Researcher: The target is a TRAM domain-containing protein from Verrucomicrobiota: MSPDTKVSLTIEDIAFGGEGVARLNGFVVFVPFVLPDEVVEAEITEVKKKFARARLLRVLRASPDRVAPECRYFGDCGGCQYQHVGYAAQLRIKHKQITDLFQRIGGFAGSAIEPVVPCLQQYGYRNRIMVRSQWDKFKKGLNIGFIRHDNRLVLDIEECKIAGPALNEQINRVRAEPPAKGGLKVALRVAP

The starting binder is a nanobody: QVQLVESGGSLVQPGGSLRLSCAASGRTSRISAMGWFRQAPGKEREFVAAIIWIVDYTNYADSAKGRFTLSRDNTKNTVYLQMNSLKPDDTAVYYCAAAERLYSDIPEENYDYWGQGTQVTVSS

Structure prediction before any mutation:
């Protein structure tokens, strides 16, 4: 019989790439879209020899650093990892990840790593993106957007919050006059 | 609705080995972890080792690492505790326990089912 795949996890850290790290009685489990010190309910989706992956089902005890994401596609879209995290906390997480990496690889003292420089613009900052097309047989049309974080399917999007207005206009133009077929990548750019 | 039956407890000399068994019966499909606790005379019950089904991972108390090995027989819903290099401090009643729900830690209160215990005595 299959064991229950649902687990209650306390999040210990954020790994490089944005996934939360928890331990299930010592065994490492990666969970996206979480923050340190949160208690979450998650479902194990993949088991490897040295770790497992789980998807977030619900947050049982939220971190004070958690914020509501602006993008309606957050949690499904594969393009953003940190919209649930307040910006100051994002900077601390990134600084810690860089410090840990240099200590592991090069033995640098943590004090040699300067704090991450904040960006004034937290959304709309990308001046290029890559959208993909994929045929959806149920709607008999093309999805235009990004690959989902948990599979190879293209999430149909109307807007990307980390892309500026000009890029979103280009997304709209691609949607209005789509490529002839699915399976294509369309690079969109705004000149500097 | 789960019964746990321990066996294999015995008197052994220091440095000896012993294998404990715990067979689970009843509604075992809901079990997510099984493990062993022990209680020495006059002491509180303490964790020894546990295995988590979904990830097939075994965790050991510091006192057990390197000397004890927890294993399972998937076809019989049975776990085994192989105890080597036994010391007088290992003298205790050994209890099998099983849990339905998983948490980051599985403290004693989150184990739902318990066996009656099997006595292990290590003496010269």
């Amino acid at each position: 019989m299959s064991p229950d795949t649902k687990v209650s996890l306390t999040i210990e850290d954020i790994a490089f790439g944005g996934e939360g790290v928890a331990r299930l009685n010592g065994f490492v489990v990666f969970v996206p879209f979480v923050l340190p010190d949160e208690v979450v309910e998650a479902e194990i989706t993949e088991v490897k020899k040295k770790f497992a992956r789980a998807r977030l089902l619900r947050v049982l005890r939220a971190s004070p650093d958690r914020v509501a994401p602006e993008c309606r596609y957050f949690g499904d879209c594969g393009g953003c990892q940190y919209q649930h995290v307040g910006y100051a906390a994002q900077l601390r997480i990134k600084h810690k990840q860089i410090t840990d990496l240099f200590q592991r690889i090069g033995g640098f003292a943590g004090s040699a790593i300067e704090p991450v420089v904040p960006c004034l613009q937290q959304y709309g900052y990308r001046n290029r993106i890559m959208v993909r097309s994929q045929w959806d047989k149920f709607k008999k049309g093309l999805n235009i957007g990004f690959i989902r974080h948990d599979n190879r399917l293209v999430l149909d999007i109307e807007e990307c919050k980390i892309a500026g207005p000009a890029l979103n206009e280009q997304i709209n133009r691609v949607r209005a006059e789509p490529p002839a077929k699915g399976g294509l990548k369309v690079a969109l750019r705004v000149a500097p | 609705q789960v019964q746990l039956v321990e066996s294999g407890g015995s008197l052994v000399q220091p440095g000896g080995s012993l294998r404990l068994s715990c067979a689970a019966s009843g509604r075992t499909s809901r079990i997510s972890a099984m493990g062993w606790f022990r209680q020495a005379p006059g002491k509180e019950r303490e964790f020894v080792a546990a295995i988590i089904w979904i990830v097939d991972y075994t965790n050991y108390a510091d006192s057990a690492k390197g000397r004890f090995t927890l294993s399972r027989d998937n076809t019989k819903n049975t776990v085994y505790l192989q105890m080597n290099s036994l010391k007088p401090d290992d003298t205790a009643v050994y209890y099998c326990a099983a849990a339905e729900r998983l948490y980051s830690d599985i403290p004693e209160e989150n184990y739902d089912y318990w066996g009656q215990g099997t006595q292990v005595t290590v003496s010269s």

With each chain numbered sequentially, how does it sit?

Modeller: All structures and effects here are computed rather than measured, reflecting how favorable a predicted interface looks. In the binder's CDR2, I52, I54, V55 and Y57 cover a largely hydrophobic patch that includes target L24, F27, I44 and V47, while N59 hydrogen-bonds to target N25, in a loop. In CDR3, the backbones of L102 and S104 pair with that of target S8, in a strand. S29 of CDR1 rests against target M1.

Researcher: Taking the best design so far as the reference, what do the binder substitutions I54->A and S104->N do?

Modeller: The mutant is predicted to bind far more weakly. In the reference, I54 lies against target P3, T5 and I44, and S104 hydrogen-bonds to the backbone of target T10 and R23. The mutant has no reliable pose, so explanations are inferences: alanine offers less hydrophobic surface, and asparagine may be too long to replace serine's hydroxyl.

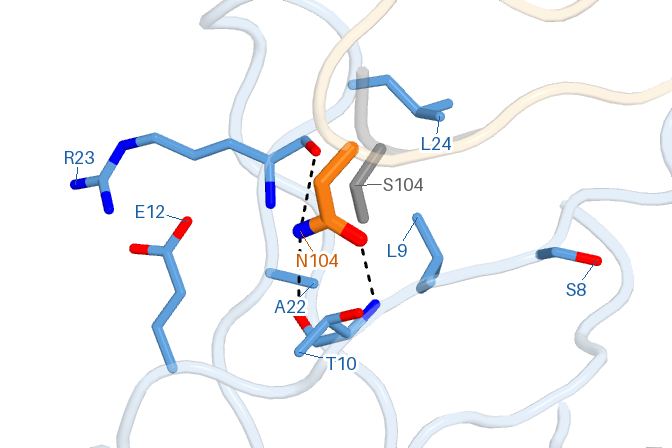
S104->N, with the old side chain gray, the new one orange, and target residues including T10 and R23 blue. These views use one predicted model apiece and draw its polar contacts as dashes; the description keeps to bonds found in a majority of the models.

Researcher: What about I54->V with S104->F?

Modeller: Predicted affinity is much lower, and the binder's placement is uncertain. Valine only trims the side chain facing target T5 and I44, whereas phenylalanine replaces a hydroxyl bonded to the target backbone with a large ring. Crowding there is plausible, though the effects are not separated.

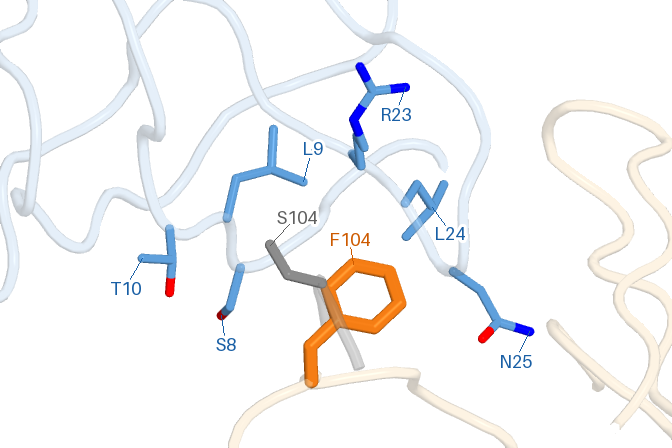
S104->F, overlaid on the reference pose beside target S8, T10 and R23.

Researcher: And V55->Y, Y57->F, L102->F and Y103->N?

Modeller: That combination underperforms heavily in silico. Reference V55 contacts target L24, F27 and V47, and L102 meets target V7 and L24; aromatic rings may not fit these aliphatic sites. Y57 also loses its hydroxyl, and Y103 its ring beside target S8. No dependable pose shows which change matters.

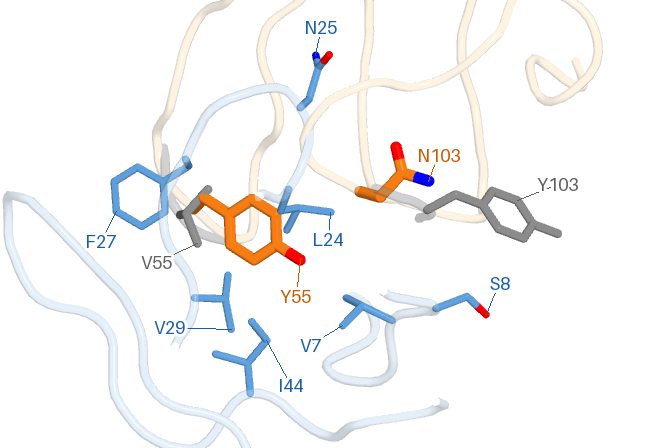
V55->Y and Y103->N, superimposed on the reference pose near target S8, L24 and F27.

Researcher: How do S29->Q, L102->Y and S104->F fare?

Modeller: They give far lower predicted affinity, with no settled arrangement. Both CDR3 residues that pair with target S8 become bulky aromatics, which could hold the backbones too far apart for hydrogen bonding. The effect of lengthening S29, beside target M1, is unknown.

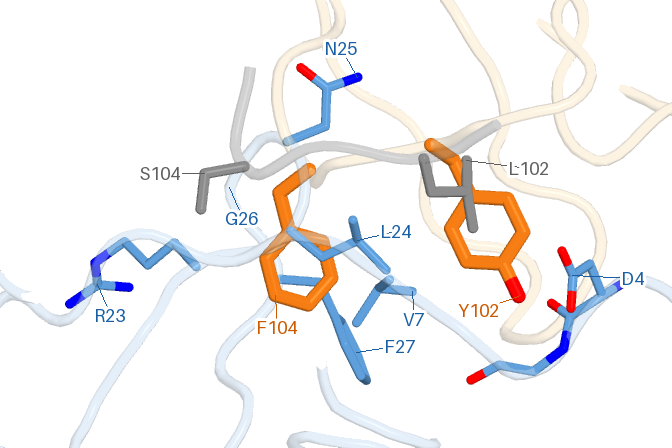
S104->F and L102->Y, laid over the reference pose with target V7, R23 and L24.

Researcher: What happens with S32->N, I54->V, V55->P and L102->V?

Modeller: Binding is predicted to be much weaker. S32 only grazes target D4 in the reference, but the other three make hydrophobic contacts. Proline may distort CDR2, and valine at 102 may fall short of target V7 and L24. The new geometry is too uncertain to confirm either idea.

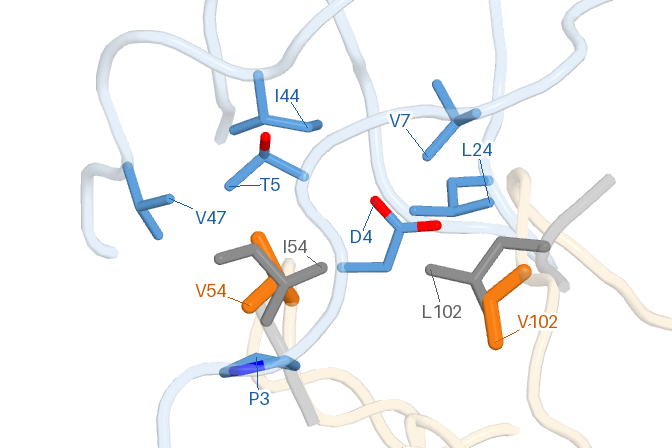
I54->V and L102->V, placed on the reference pose near target T5, V7, L24 and I44.

Researcher: And I54->L, Y57->F, Y103->E and S104->V?

Modeller: This mutant underperforms by a wide margin in silico, without a trustworthy pose. Valine's side chain cannot reproduce the S104 hydrogen bonds to target T10 and R23. Glutamate also introduces charge beside target S8, and leucine changes the branching against target I44, so several causes are possible.

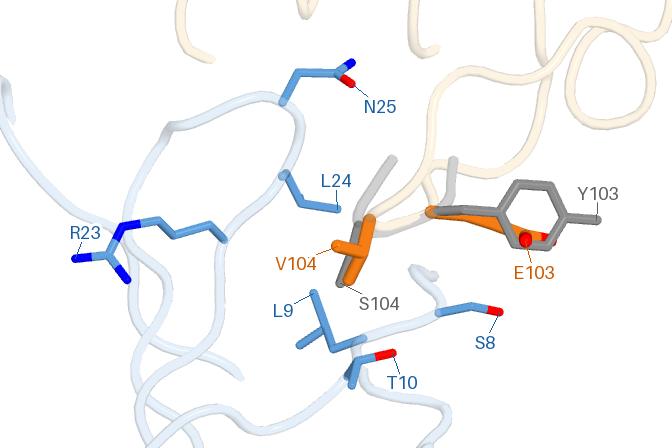
S104->V and Y103->E beside target S8, T10 and R23.

Researcher: What of S32->E, R101->K and S104->H?

Modeller: Predicted affinity falls steeply, and no clear binding mode emerges. S32 and R101 have little or no steady contact in the reference. Suspicion therefore falls on histidine, whose ring may not fit where serine approaches the target backbone, although the added negative charge could also matter.

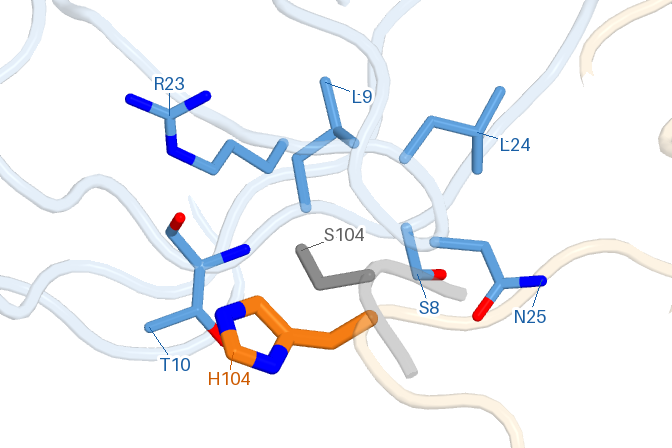
S104->H, overlaid on the reference pose among target S8, T10, R23 and N25.

Researcher: How about W53->F with I54->V?

Modeller: The pair outperforms the reference in silico and is carried forward. W53 leans on target P3, whereas F53 has no lasting target contact. V54 also lets go of target P3 but keeps target T5 and I44. Contact with that proline thus appears dispensable, and valine seems sufficient for the hydrophobic site, but the contacts do not explain the gain.

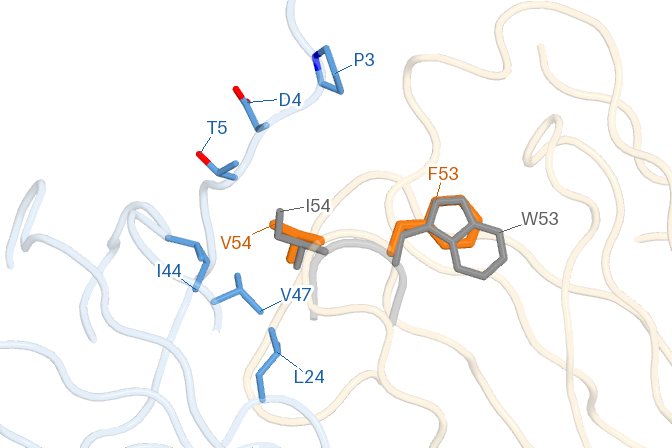
I54->V and W53->F near target P3, T5 and I44.

Researcher: From that reference, what do S29->D, Y103->F, S104->N and I106->V do?

Modeller: The mutant is predicted to bind much more weakly and cannot be placed reliably. S29 has no steady contact now, phenylalanine retains the ring that meets target S8, and I106 bonds to target N25 through its backbone, which valine shares. Disturbed hydrogen bonding at 104 seems the likeliest cause.

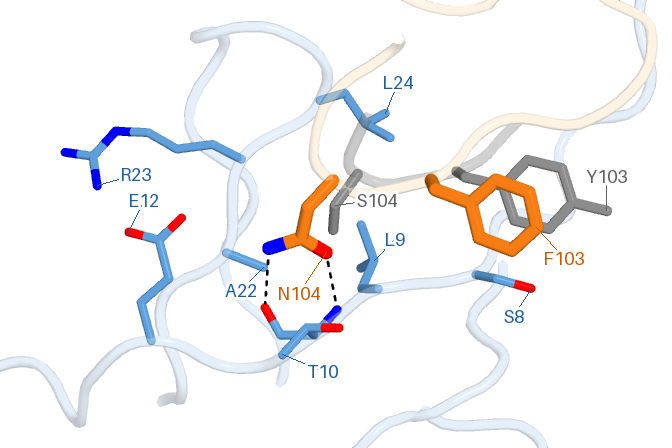
S104->N and Y103->F with target S8, T10 and R23.

Researcher: And R101->Y, Y103->T and I106->M?

Modeller: Predicted affinity is higher, making this the reference. Y101, like the arginine, makes no steady contact. Where Y103 rests on target S8, T103 only brushes target S8, L24 and N25. M106 lies against target N25, replacing a backbone hydrogen bond. Flexible methionine may suit that loop, but no substitution can be credited alone.

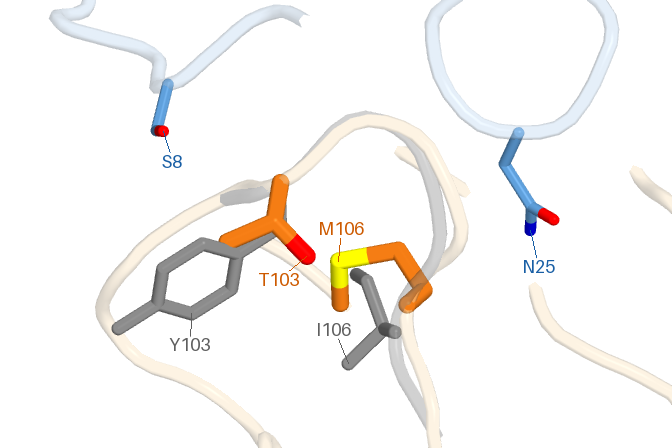
Y103->T and I106->M beside target S8 and N25.

Researcher: What comes of S32->H, N59->S and L102->F?

Modeller: They underperform severely in silico, leaving the pose unresolved. Serine may be too short to keep the N59 hydrogen bond to target N25, and phenylalanine may crowd target V7 and L24, where leucine fits. S32 only skims target T5 in the reference.

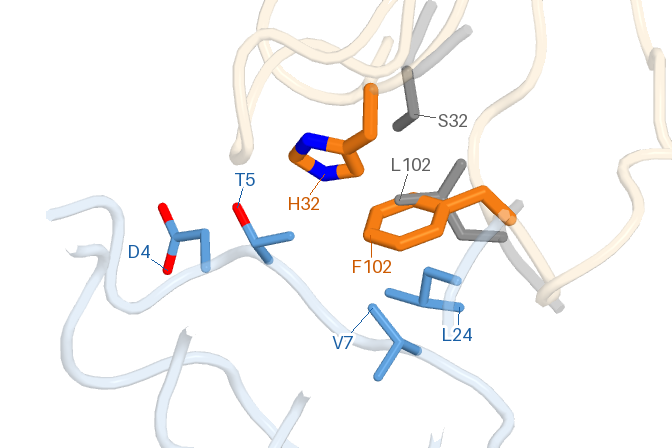
L102->F and S32->H near target T5, V7 and L24.

Researcher: What about A50->Y, I52->K, Y57->I and S104->D?

Modeller: Far weaker binding is predicted, with no credible placement. Lysine brings charge to where I52 meets hydrophobic target L24, and isoleucine removes the ring lying on target G26 and F27. Aspartate could repel target backbone carbonyls near 104, while tyrosine at 50 could crowd target N25.

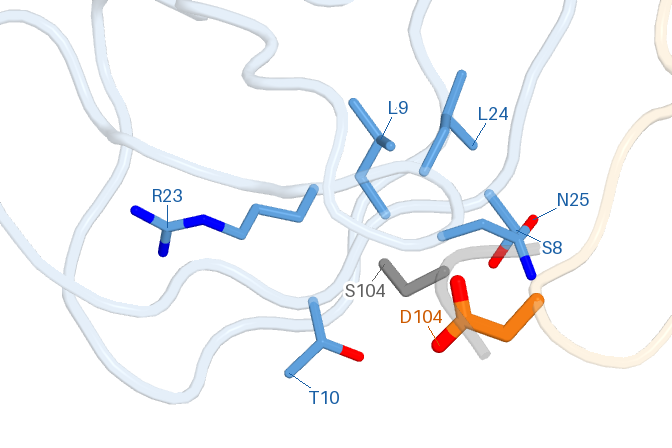
S104->D among target S8, T10, R23 and N25.

Researcher: How do S32->K, A50->I, T58->A and A99->I compare?

Modeller: This mutant is predicted to bind more tightly, and all four substitutions join the reference. Their own contacts hardly change: 32 still grazes target T5, 50 grazes target N25, and 58 and 99 have no steady partner. Elsewhere, Y101 gains contact with target V7 and a hydrogen bond to target E41. N59 adds a bond to the backbone of target N25, although I52, N59 and M106 stop packing against that residue. The substitutions may act indirectly, by repositioning the binder's loops.

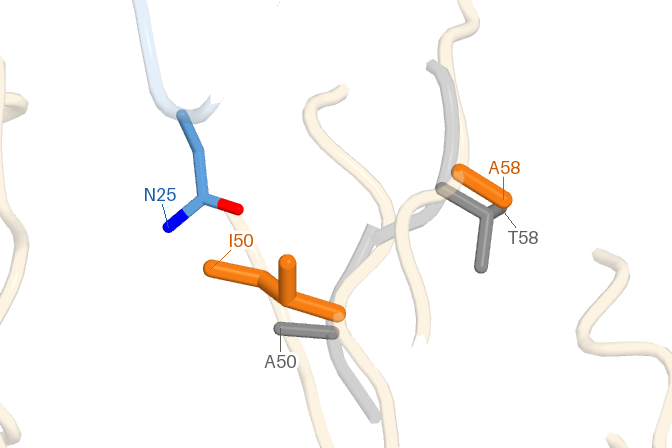
A50->I and T58->A, shown with target N25.

Researcher: And T103->I with M106->T?

Modeller: Predicted affinity is far lower. I103 touches target S8 as threonine does, while T106 trades methionine's contact with target L24 for hydrogen bonds to target N25. I50 and I52 gain packing against target N25, but N59 loses a hydrogen bond to it, and L102 loses target L24. The new polar contacts apparently cannot make up for reduced cover of that hydrophobic leucine.

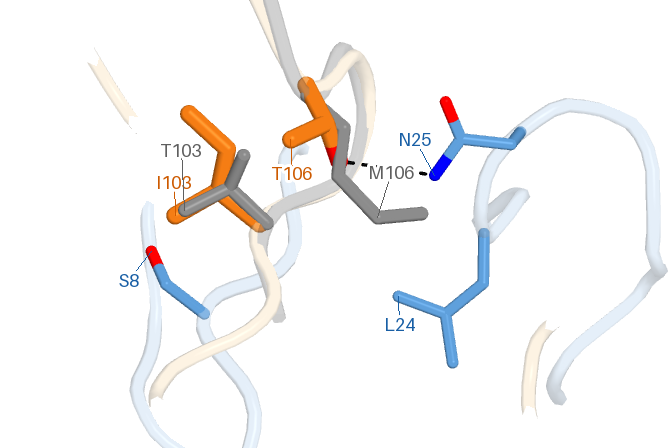
T103->I and M106->T beside target S8, L24 and N25.

Researcher: What do Y57->E, Y101->W and S104->V give?

Modeller: The mutant greatly underperforms in silico, and its contacts cannot be assigned with confidence. Reference Y101 lies along target K6, V7 and S8 and bonds to target E41, an arrangement tryptophan may not reproduce. Glutamate removes the aromatic partner of target F27, and valine lacks the S104 hydroxyl. Any of these could contribute.

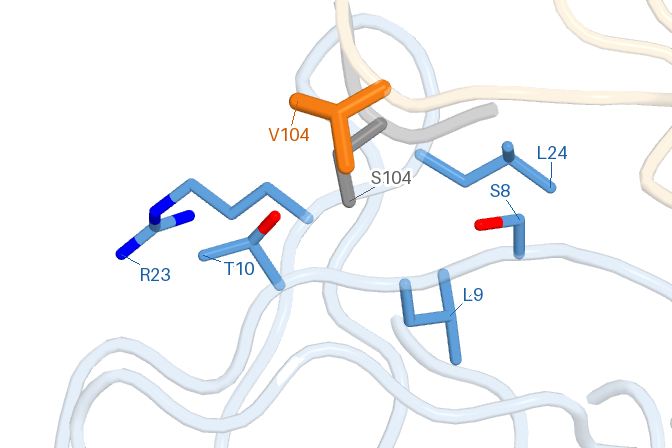
S104->V near target S8, T10 and R23.

Researcher: How about K32->Y, V54->L and V55->F?

Modeller: Modelled binding is much weaker, with no convincing pose. V54 fits against target T5 and I44, and V55 against target F27 and V47. Larger side chains may push CDR2 off this surface despite being hydrophobic. Tyrosine also adds a ring where K32 just reaches target T5.

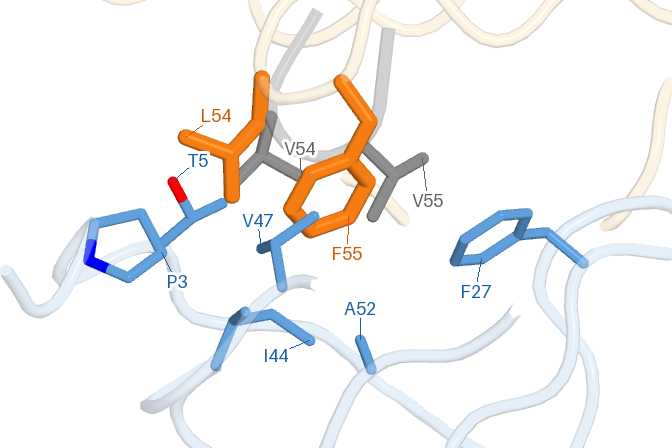
V54->L and V55->F, superimposed on the reference pose near target T5, F27, I44 and V47.

Researcher: And I52->L with N59->V?

Modeller: Predicted affinity drops sharply, and the pose is uncertain. Reference N59 makes hydrogen bonds to target N25, including its backbone, which a valine side chain cannot supply. That is a plausible cause, though leucine at 52 may also fit target L24 less well than isoleucine.

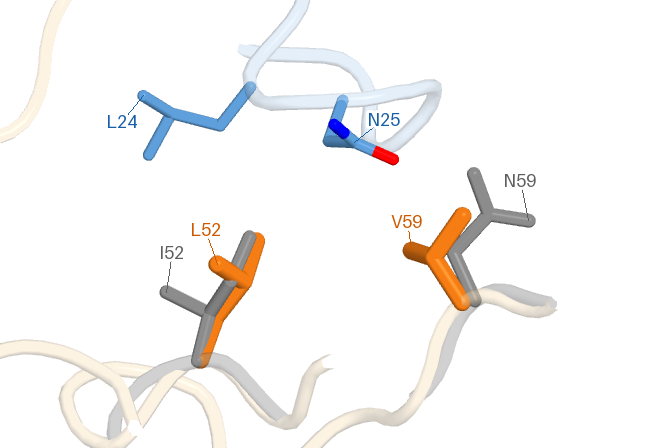
I52->L and N59->V, overlaid on the reference pose beside target L24 and N25.

Researcher: Which design is best overall?

Modeller: It carries S32->K, A50->I, W53->F, I54->V, T58->A, A99->I, R101->Y, Y103->T and I106->M. Its interface is modelled with confidence, and it is predicted to bind far more tightly than the starting design. Its sequence is: QVQLVESGGSLVQPGGSLRLSCAASGRTSRIKAMGWFRQAPGKEREFVAIIIFVVDYANYADSAKGRFTLSRDNTKNTVYLQMNSLKPDDTAVYYCAAIEYLTSDMPEENYDYWGQGTQVTVSS

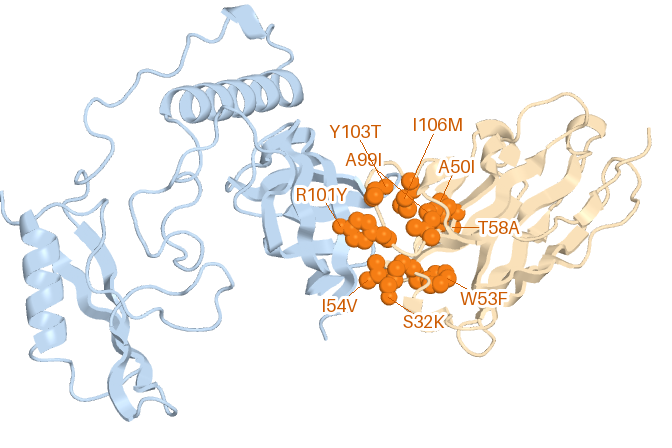
The whole final complex, with the target pale blue, the binder pale orange and side chains that differ from the start as orange spheres.

Researcher: What does this target want from a binder?

Modeller: The predictions favor a CDR3 that pairs backbones with target S8, using leucine at 102 to cover target V7 and L24 and a small serine at 104 to bond with the backbone of target T10 and R23. Around them, the best design places Y101 along the target strand within bonding reach of target E41, T103 on target S8, and hydrophobic M106 on target L24.

In CDR2, they favor compact aliphatic side chains at 52, 54 and 55 against target L24, I44 and V47, tyrosine at 57 over target G26 and F27, and asparagine at 59 to bond with target N25. Positions with little direct contact appear to leave more room for improvement.

They argue against replacing S104, putting aromatic rings at 55 or 102, adding charge on the hydrophobic patch, and giving up the N59 hydrogen bonds or the cover of target L24. Every mutant combines substitutions, so these preferences are inferred from groups of changes.